The target is a DNA-packaging protein from Eubacteriales.

Target sequence: MIGLLGSLRFRVNRKQVLTFNNFKRDVSATWNTIDRIGMKPLTEFGGAQLQKVTLEITLDASLGVKPRKLISAIDNMIETGEVNELIIGKKVVGKNKWVITKTSQEWNVILRGGELYRATLNVSLQEYV

Starting binder sequence: SNLEKEYGPPPSSGDEFDQALYLYLRAPGIPYNSPKAKRIRKLVKRVKKEIKEKGIKVTEDIEDYIFFNVLDAWEGKDFDVDDVMKEIEKLQ

The two are predicted to dock like this:
């Protein structure tokens, strides 16, 4: 099993393939410089920033997923501000929970009658403290 | 901690599988010590016993299969130990 984002399951087996690619995690902090005449500037720790994660999900009906259903669930998580833990393998990611702040959705294959067969989602997560 | 009050304490003496099971229940918000979760965990204990009795080597594929059956059982699907064991034997 690849992971969980709340109730959203990322798994590979004979019945279903729902994975993500290009997982990127950004951990950052601000540092301030204080200028001085004739000397190198001083540096001051300005604090840690909220962590961010981006990842790409392929939703493919040929791989045992229902793309419209999963998109509706993810849209609802965004619109309600749902806060979830992110687990990869058997480990929690980070010290805090996460929210989906946006998705960028590409509806790649739409069948006759408007059925969504394949989509690519770029998902943005932010740490929730 | 407030997290332990909400989800119950993590297992103090369980093996690595039991620690992972706690996380997999906690992530979707399943209360680990609820009566329903306890019934499901008892079924998992039976599966682990049969795996040991049959000498089956526990792989990541077998662990994943058990974890997803636990999540499915929480959603109201049947958890039949005999059916689960038949599929586990195929994953060897």
């Amino acid at each position: 099993m690849i992971g969980l984002l709340g109730s959203l399951r990322f798994r590979v087996n004979r019945k279903q393939v729902l994975t993500f690619n290009n997982f990127k995690r950004d951990v950052s902090a601000t540092w301030n410089t204080i200028d001085r005449i004739g000397m190198k500037p001083l540096t001051e720790f300005g604090g840690a920033q909220l962590q961010k994660v981006t990842l790409e999900i392929t939703l493919d009906a040929s791989l045992g997923v229902k793309p419209r259903k999963l998109i509706s669930a993810i849209d609802n998580m965004i619109e309600t501000g749902e806060v979830n833990e992110l687990i990869i393998g058997k480990k929690v990611v980070g010290k805090n929970k996460w929210v989906i702040t946006k998705t960028s959705q590409e509806w790649n294959v739409i069948l006759r009658g408007g059925e969504l067969y394949r989509a690519t989602l770029n998902v943005s997560l932010q740490e929730y403290v | 901690s407030n997290l332990e009050k909400e989800y119950g304490p993590p297992p103090s003496s369980g093996d690595e599988f039991d620690q992972a099971l706690y996380l997999y229940l906690r992530a979707p918000g399943i209360p680990y010590n609820s009566p329903k979760a306890k019934r499901i965990r008892k079924l998992v204990k039976r599966v682990k016993k049969e795996i040991k009795e049959k000498g089956i080597k526990v792989t990541e594929d077998i662990e994943d299969y058990i974890f997803f059956n636990v999540l499915d059982a929480w959603e109201g699907k049947d958890f039949d130990v005999d059916d689960v064991m038949k599929e586990i034997e195929k994953l060897q």

All structures and effects on binding described here were computed, and none has been tested by experiment.

## Design 1: Leu23 to Val

Binder Leu23, in helix 2, was mutated to Val. Its contacts were unknown because the starting design had no reliable placement on the target. The mutant ranked lower than the start, which remained the reference. It could not be placed reliably either, so no contact explained the drop.

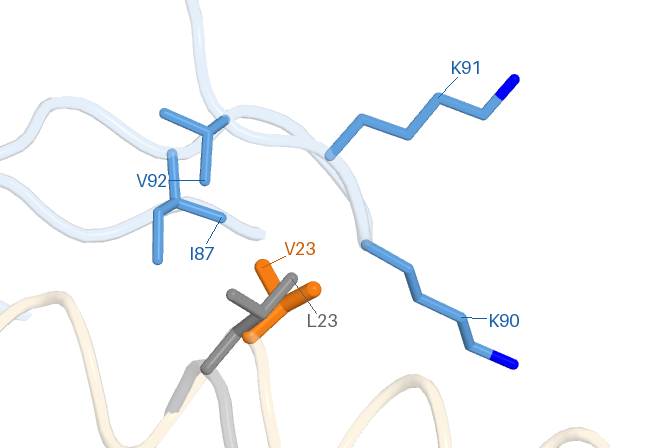
Leu23 to Val, with the old side chain in gray, the new one in orange, and target Ile87, Lys90, Lys91 and Val92 in blue. Throughout, dashed lines are the polar contacts of just the one model drawn; some don't hold up in repeat predictions, and the text doesn't count them.

## Design 2: Tyr24 to Lys

The neighboring Tyr24, also without assignable contacts, was changed to Lys. This was predicted to weaken binding and was dropped. The binding mode remained uncertain, leaving the cause open.

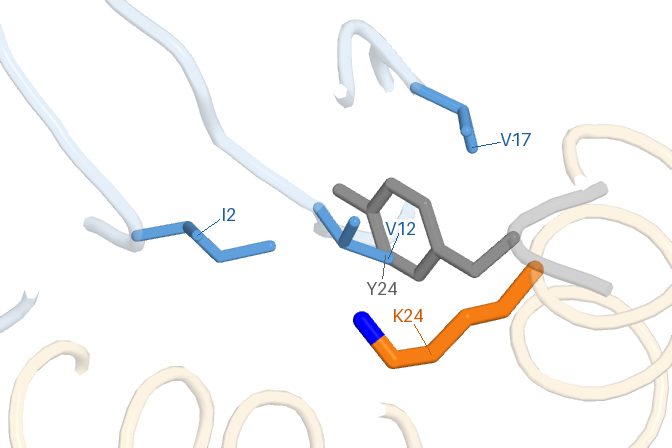
Tyr24 to Lys, with the earlier binder overlaid on the new pose and target Ile2, Val12 and Val17 shown.

## Design 3: Phe68 to Asp

Phe68, in binder helix 4 and likewise without defined partners, was mutated to Asp. The design was expected to be a far stronger binder and became the reference. The binder now had a defined position, with Asp68 forming salt bridges to target Arg9 and Arg11, a backbone hydrogen bond to Arg9 and a hydrogen bond to Asn13. A carboxylate probably suited this basic, polar strand much better than a hydrophobic ring.

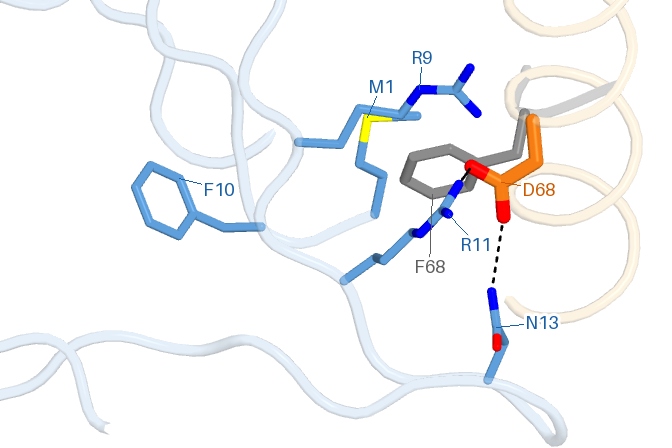
Phe68 to Asp, with target Met1, Arg9, Phe10, Arg11 and Asn13.

## Design 4: Asp68 to Thr

Asp68, the partner of target Arg9, Arg11 and Asn13, was replaced with Thr. The mutant was predicted to bind worse, so Asp stayed. Thr68 only grazed target Met1, Arg9 and Arg11, and binder Pro28 lost its contact with target Ser7. Being small and polar was apparently not enough without the negative charge.

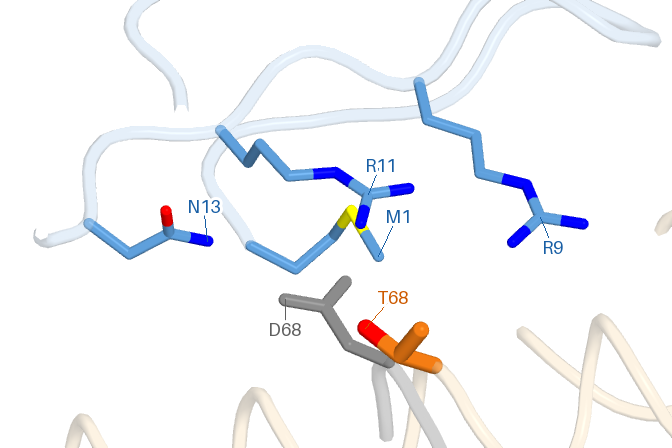
Asp68 to Thr, with target Met1, Arg9, Arg11 and Asn13.

## Design 5: Asp72 to Glu

Asp72 in helix 4, which formed a salt bridge with target Arg9, was lengthened to Glu. The mutation was predicted to impair binding and was not kept. The binder no longer had a dependable pose. Since the charge was unchanged, the extra methylene may have put the carboxylate in a poorer position.

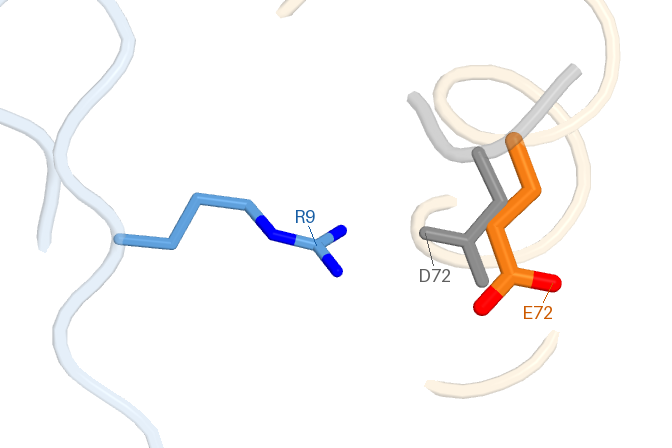
Asp72 to Glu, with target Arg9.

## Design 6: Phe67 to Tyr

Phe67 in helix 4, in slight contact with target Met1, was mutated to Tyr. This design ranked higher and became the reference. Tyr67 only brushed target Met1 and Lys90, but binder Glu16 gained a salt bridge with Lys90. The hydroxyl may have suited that charged neighborhood, and the benefit may have been largely indirect.

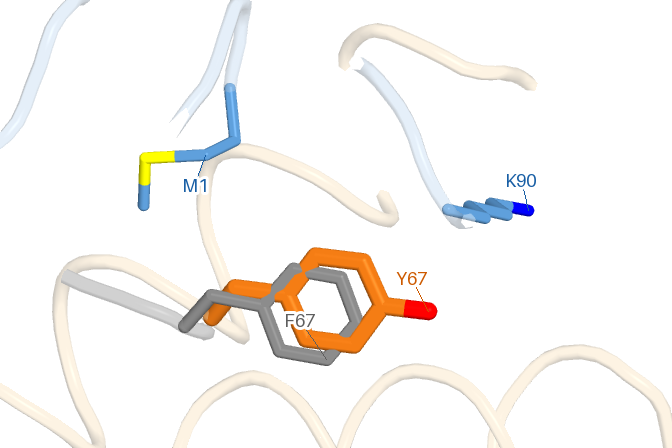
Phe67 to Tyr, with target Met1 and Lys90.

## Design 7: Ala27 to Gly and Asp68 to Gln

Ala27 to Gly in helix 2 was combined with Asp68 to Gln. In the reference, Ala27 lay against target Leu4 and Ile87, while Asp68 paired with target Arg9 and Arg11. The design was predicted to bind far worse and was discarded. It had no trustworthy pose. Gly removed a packing methyl group and tends to destabilize helices, while Gln removed a charge, so either or both could have been responsible.

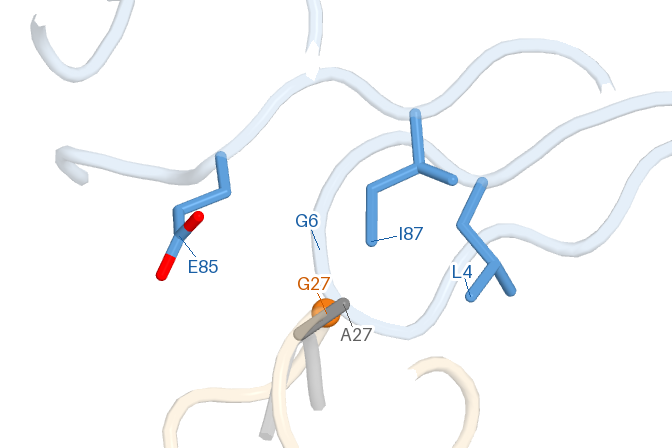
Ala27 to Gly, with target Leu4, Gly6, Glu85 and Ile87.

## Design 8: Leu71 to Tyr and Trp74 to Leu

Helix 4 received Leu71 to Tyr and Trp74 to Leu. Leu71 had rested against target Arg9, and Trp74 had no consistent target contact. Together the mutations were predicted to strengthen binding, and both entered the reference.

Tyr71 reached target Met1 as well as Arg9, while Leu74 stayed off the interface. Binder Ala27 gained contact with target Gly6. However, binder Tyr24 lost target Ile87, and the salt bridges from binder Glu16 to target Lys90 and from binder Asp68 to target Arg9 disappeared. Broader packing by the ring may have helped, but neither mutation was tested alone.

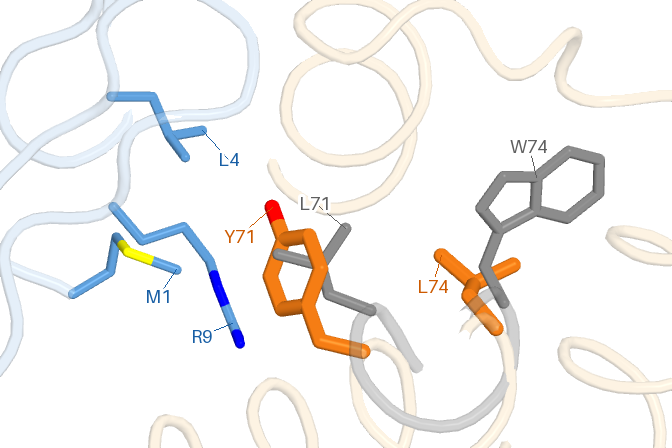
Leu71 to Tyr and Trp74 to Leu, with target Met1, Leu4 and Arg9.

## Design 9: Ser12 to Thr and Arg46 to Lys

Ser12 to Thr, in a binder loop, was paired with Arg46 to Lys in helix 3. Neither original residue touched the target consistently. The design ranked about level with the reference, which was retained. The new side chains also stayed clear of the target, consistent with the lack of effect.

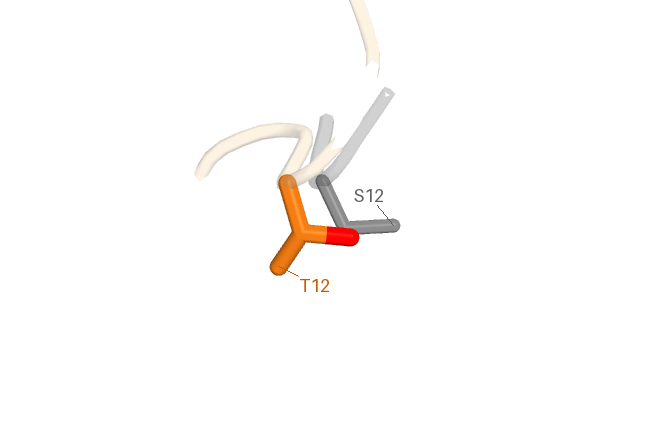
Ser12 to Thr, with no target residue near enough to show.

## Design 10: Arg46 to Lys and Asn69 to Thr

Arg46 to Lys was next combined with Asn69 to Thr in helix 4. Like Arg46, Asn69 had no lasting target contact. Predicted binding was essentially unchanged, and the pair was not adopted. Neither replacement found a partner, which probably explained the flat result.

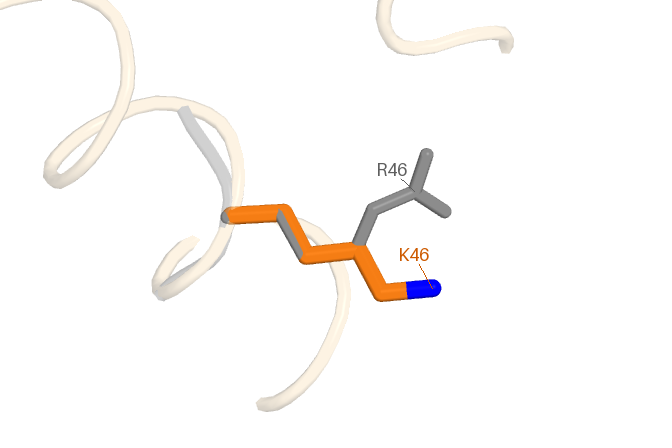
Arg46 to Lys, with no target residue close enough to draw.

## Design 11: Tyr24 to Arg and Tyr71 to Leu

This design carried Tyr24 to Arg and the reversion Tyr71 to Leu. Tyr24 had packed against target Met1 and Leu4 and hydrogen-bonded to the backbone of target Gly89, while Tyr71 had covered Met1 and Arg9. The result was expected to be a much weaker binder and was rejected.

Arg24 kept the Leu4 and Gly89 contacts and Leu71 kept Arg9, but both lost Met1, and binder Ala27 lost target Gly6. New contacts from binder Leu23 to target Lys91 and from binder Asp72 to target Arg9 did not compensate. Uncovering Met1 or adding positive charge near a basic surface could have caused the drop.

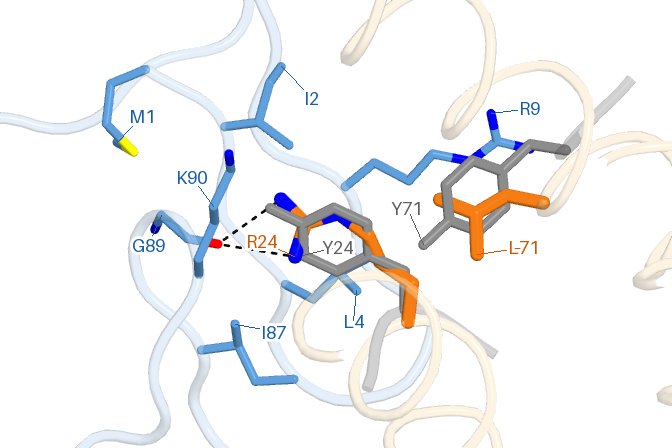
Tyr24 to Arg and Tyr71 to Leu, with target residues including Met1, Leu4, Arg9 and Gly89.

## Design 12: Asn69 to Thr

Binder Asn69, which lacked a regular target partner, was mutated to Thr on its own. The design was predicted to bind about as well as the reference and did not replace it. Thr69 made no steady contact either, so it probably had little direct influence.

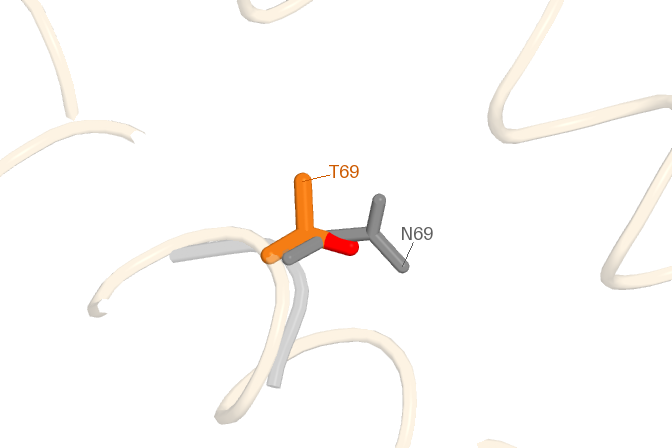
Asn69 to Thr, with no target residue near enough to show.

## Design 13: Ser12 to Thr

Binder Ser12, in its loop outside the interface, was changed to Thr alone. The ranking hardly moved, and the reference stood. Thr12 did not engage the target, so its added methyl group presumably had nothing there to pack against.

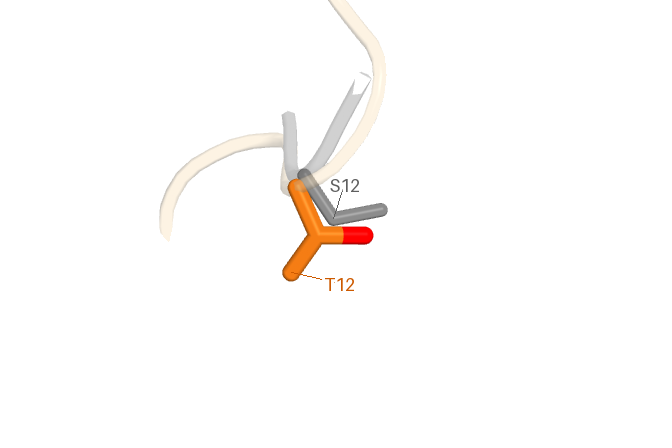
Ser12 to Thr, with no target residue within drawing range.

## Design 14: Tyr71 to Leu and Leu91 to His

Tyr71 to Leu was paired with Leu91 to His in binder helix 5. Tyr71 had contacted target Met1 and Arg9, and Leu91 had just reached target Arg14. The design ranked about the same, and the reference was kept.

Here Leu71 touched both Met1 and Arg9, and His91 remained marginal. Binder Glu16 and Tyr67 gained interactions with target Lys90, binder Asp68 gained a backbone hydrogen bond to target Arg9, and binder Ala27 lost target Gly6. Leu thus seemed adequate at position 71. That pointed to Arg24 as the likelier problem in design 11 and cautioned against crediting Tyr71 for design 8.

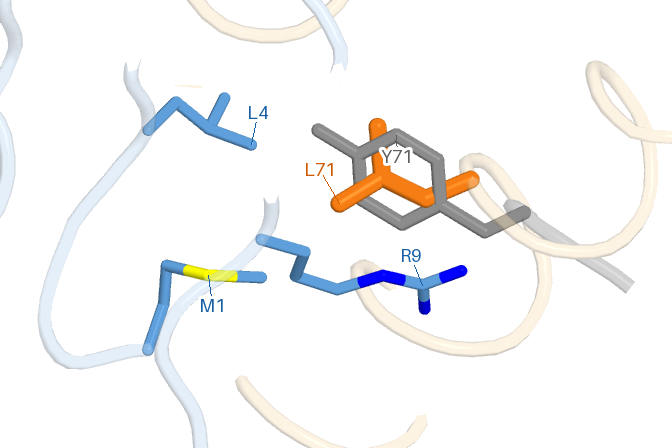
Tyr71 to Leu, with target Met1, Leu4 and Arg9.

## Design 15: Leu3 to Phe

Leu3 in helix 1, nestled against target Glu85 and Lys97, was mutated to Phe. This was predicted to impair binding severely, and Leu was retained. The mutant could not be placed with confidence. The larger, rigid ring may not have fitted where the branched side chain had.

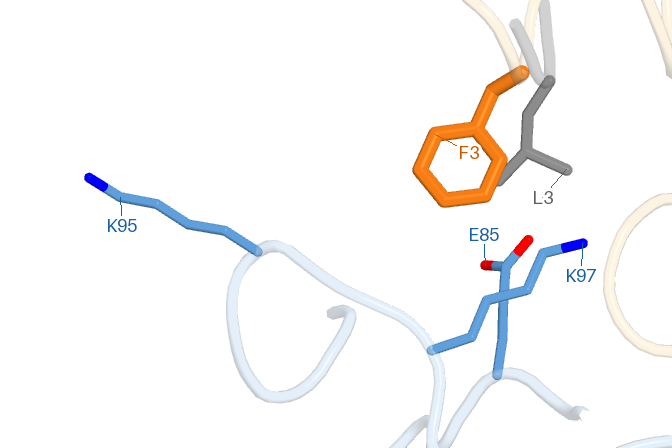
Leu3 to Phe, with target Glu85, Lys95 and Lys97.

## Design 16: Leu23 to Tyr

Leu23, which made a hydrophobic contact with target Val92, was replaced with Tyr. The design ranked far lower and was set aside. Tyr23 still met Val92, and packing was gained by binder Tyr24 with target Ile87 and Lys90 and by binder Tyr71 with target Leu4. Binder Ala27 and Pro28, however, lost target Gly6 and Ser7. The added bulk may have shifted the end of helix 2 away from that loop.

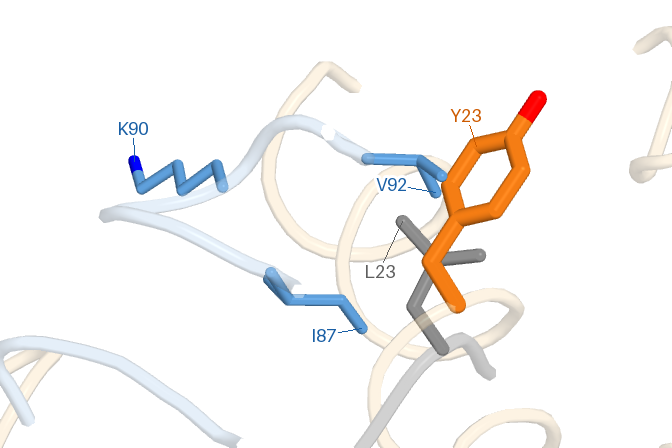
Leu23 to Tyr, with target Ile87, Lys90 and Val92.

## Design 17: Ala20 to Tyr

Ala20 in helix 2, lying against target Lys90, was mutated to Tyr. The mutation was predicted to weaken binding greatly and was dropped. Tyr20 kept the Lys90 contact, but binder Leu3, Glu16 and Ala27 lost their packing with target Glu85, Lys90 and Gly6, respectively. Binder Tyr71 gained target Leu4, and binder Asp72 paired with target Arg9. Such widespread changes suggested that the binder had moved to accommodate the ring.

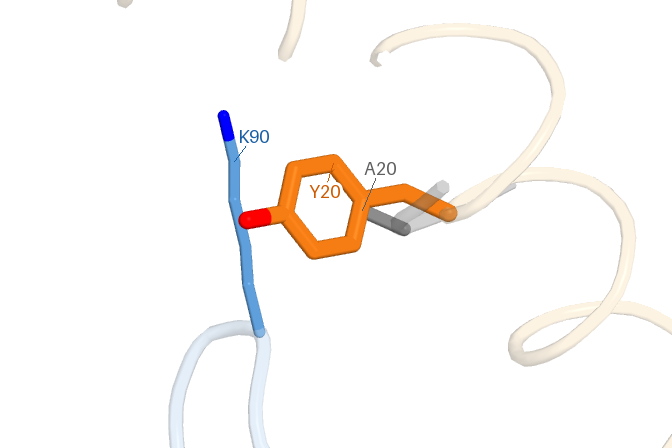
Ala20 to Tyr, with target Lys90.

## Design 18: Tyr24 to Lys and Ala27 to Ile

Helix 2 received Tyr24 to Lys and Ala27 to Ile. Tyr24 had engaged target Met1, Leu4 and Gly89, and Ala27 had touched target Leu4 and Gly6. The design was expected to be a far weaker binder, and the reference was unchanged. No reliable pose emerged. Trading the ring for a positive charge, crowding position 27, or both may have disrupted the fit.

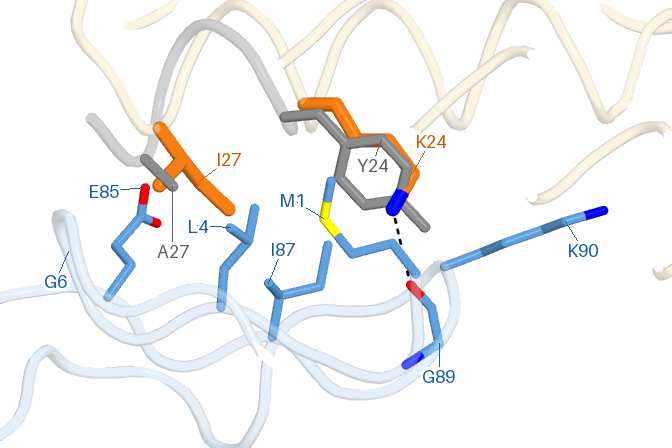
Tyr24 to Lys and Ala27 to Ile, with target residues including Met1, Leu4, Gly6 and Gly89.

## Design 19: Ser12 to Thr and Asn69 to Thr

Ser12 to Thr and Asn69 to Thr were combined, both at binder positions without persistent target contacts. The pair was predicted to improve binding, and the design became the reference. Neither Thr engaged the target. Elsewhere, binder Asn2 gained a backbone hydrogen bond to target Asn96, binder Leu3 gained packing and a backbone-to-backbone hydrogen bond with target Lys95, and binder Ala27 lost target Gly6. A better-seated N-terminus may have helped, but the contacts did not explain why individually neutral mutations worked together.

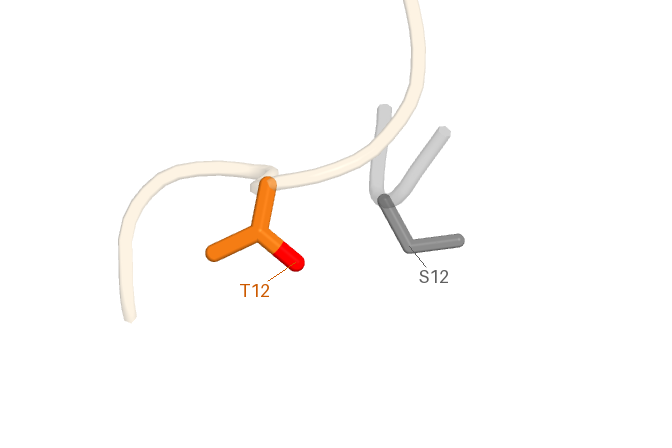
Ser12 to Thr, with the earlier binder overlaid on the new pose and no target residue near enough to show.

## The resulting binder

Design 19 was the best overall: SNLEKEYGPPPTSGDEFDQALYLYLRAPGIPYNSPKAKRIRKLVKRVKKEIKEKGIKVTEDIEDYIYDTVYDALEGKDFDVDDVMKEIEKLQ

It carried Ser12 to Thr, Phe67 to Tyr, Phe68 to Asp, Asn69 to Thr, Leu71 to Tyr and Trp74 to Leu. It was predicted to bind far better than the start, with a confidently modeled interface.

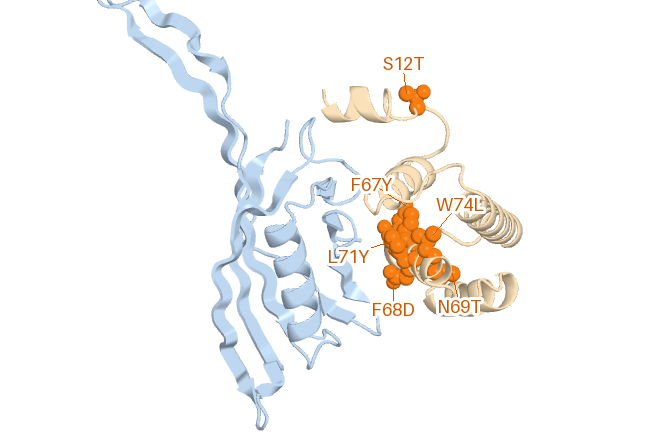
The final complex, with the target in pale blue, the binder in pale orange and side chains that differ from the start as orange spheres.

## What the predictions favored

The predictions favored acidic residues facing the target's basic side chains. The clearest case was binder Asp68, which met target Arg11 and Asn13 in the final model and outranked both Phe and Thr. Asp was also preferred to Glu at position 72. Other final salt bridges, not probed by mutation, joined binder Glu75 to target Arg9, binder Glu16 and Glu63 to target Lys90, binder Glu6 to target Lys97, and binder Arg26 to target Glu85.

Packing called for closely matched sizes: binder Leu3 against target Glu85, Val92 and Lys95 through Lys97, a small Ala20 against target Lys90, and Leu23 against target Val92. Binder Tyr24 combined packing on target Met1 and Leu4 with a hydrogen bond to Gly89. Position 67 favored Tyr over Phe, while either Tyr or Leu appeared to serve at position 71.

The predictions argued against removing the charge at binder position 68 or putting aromatic bulk at positions 3, 20 and 23. Basic residues at position 24 and Gly or Ile at position 27 also looked unfavorable, although that evidence came mostly from paired mutations.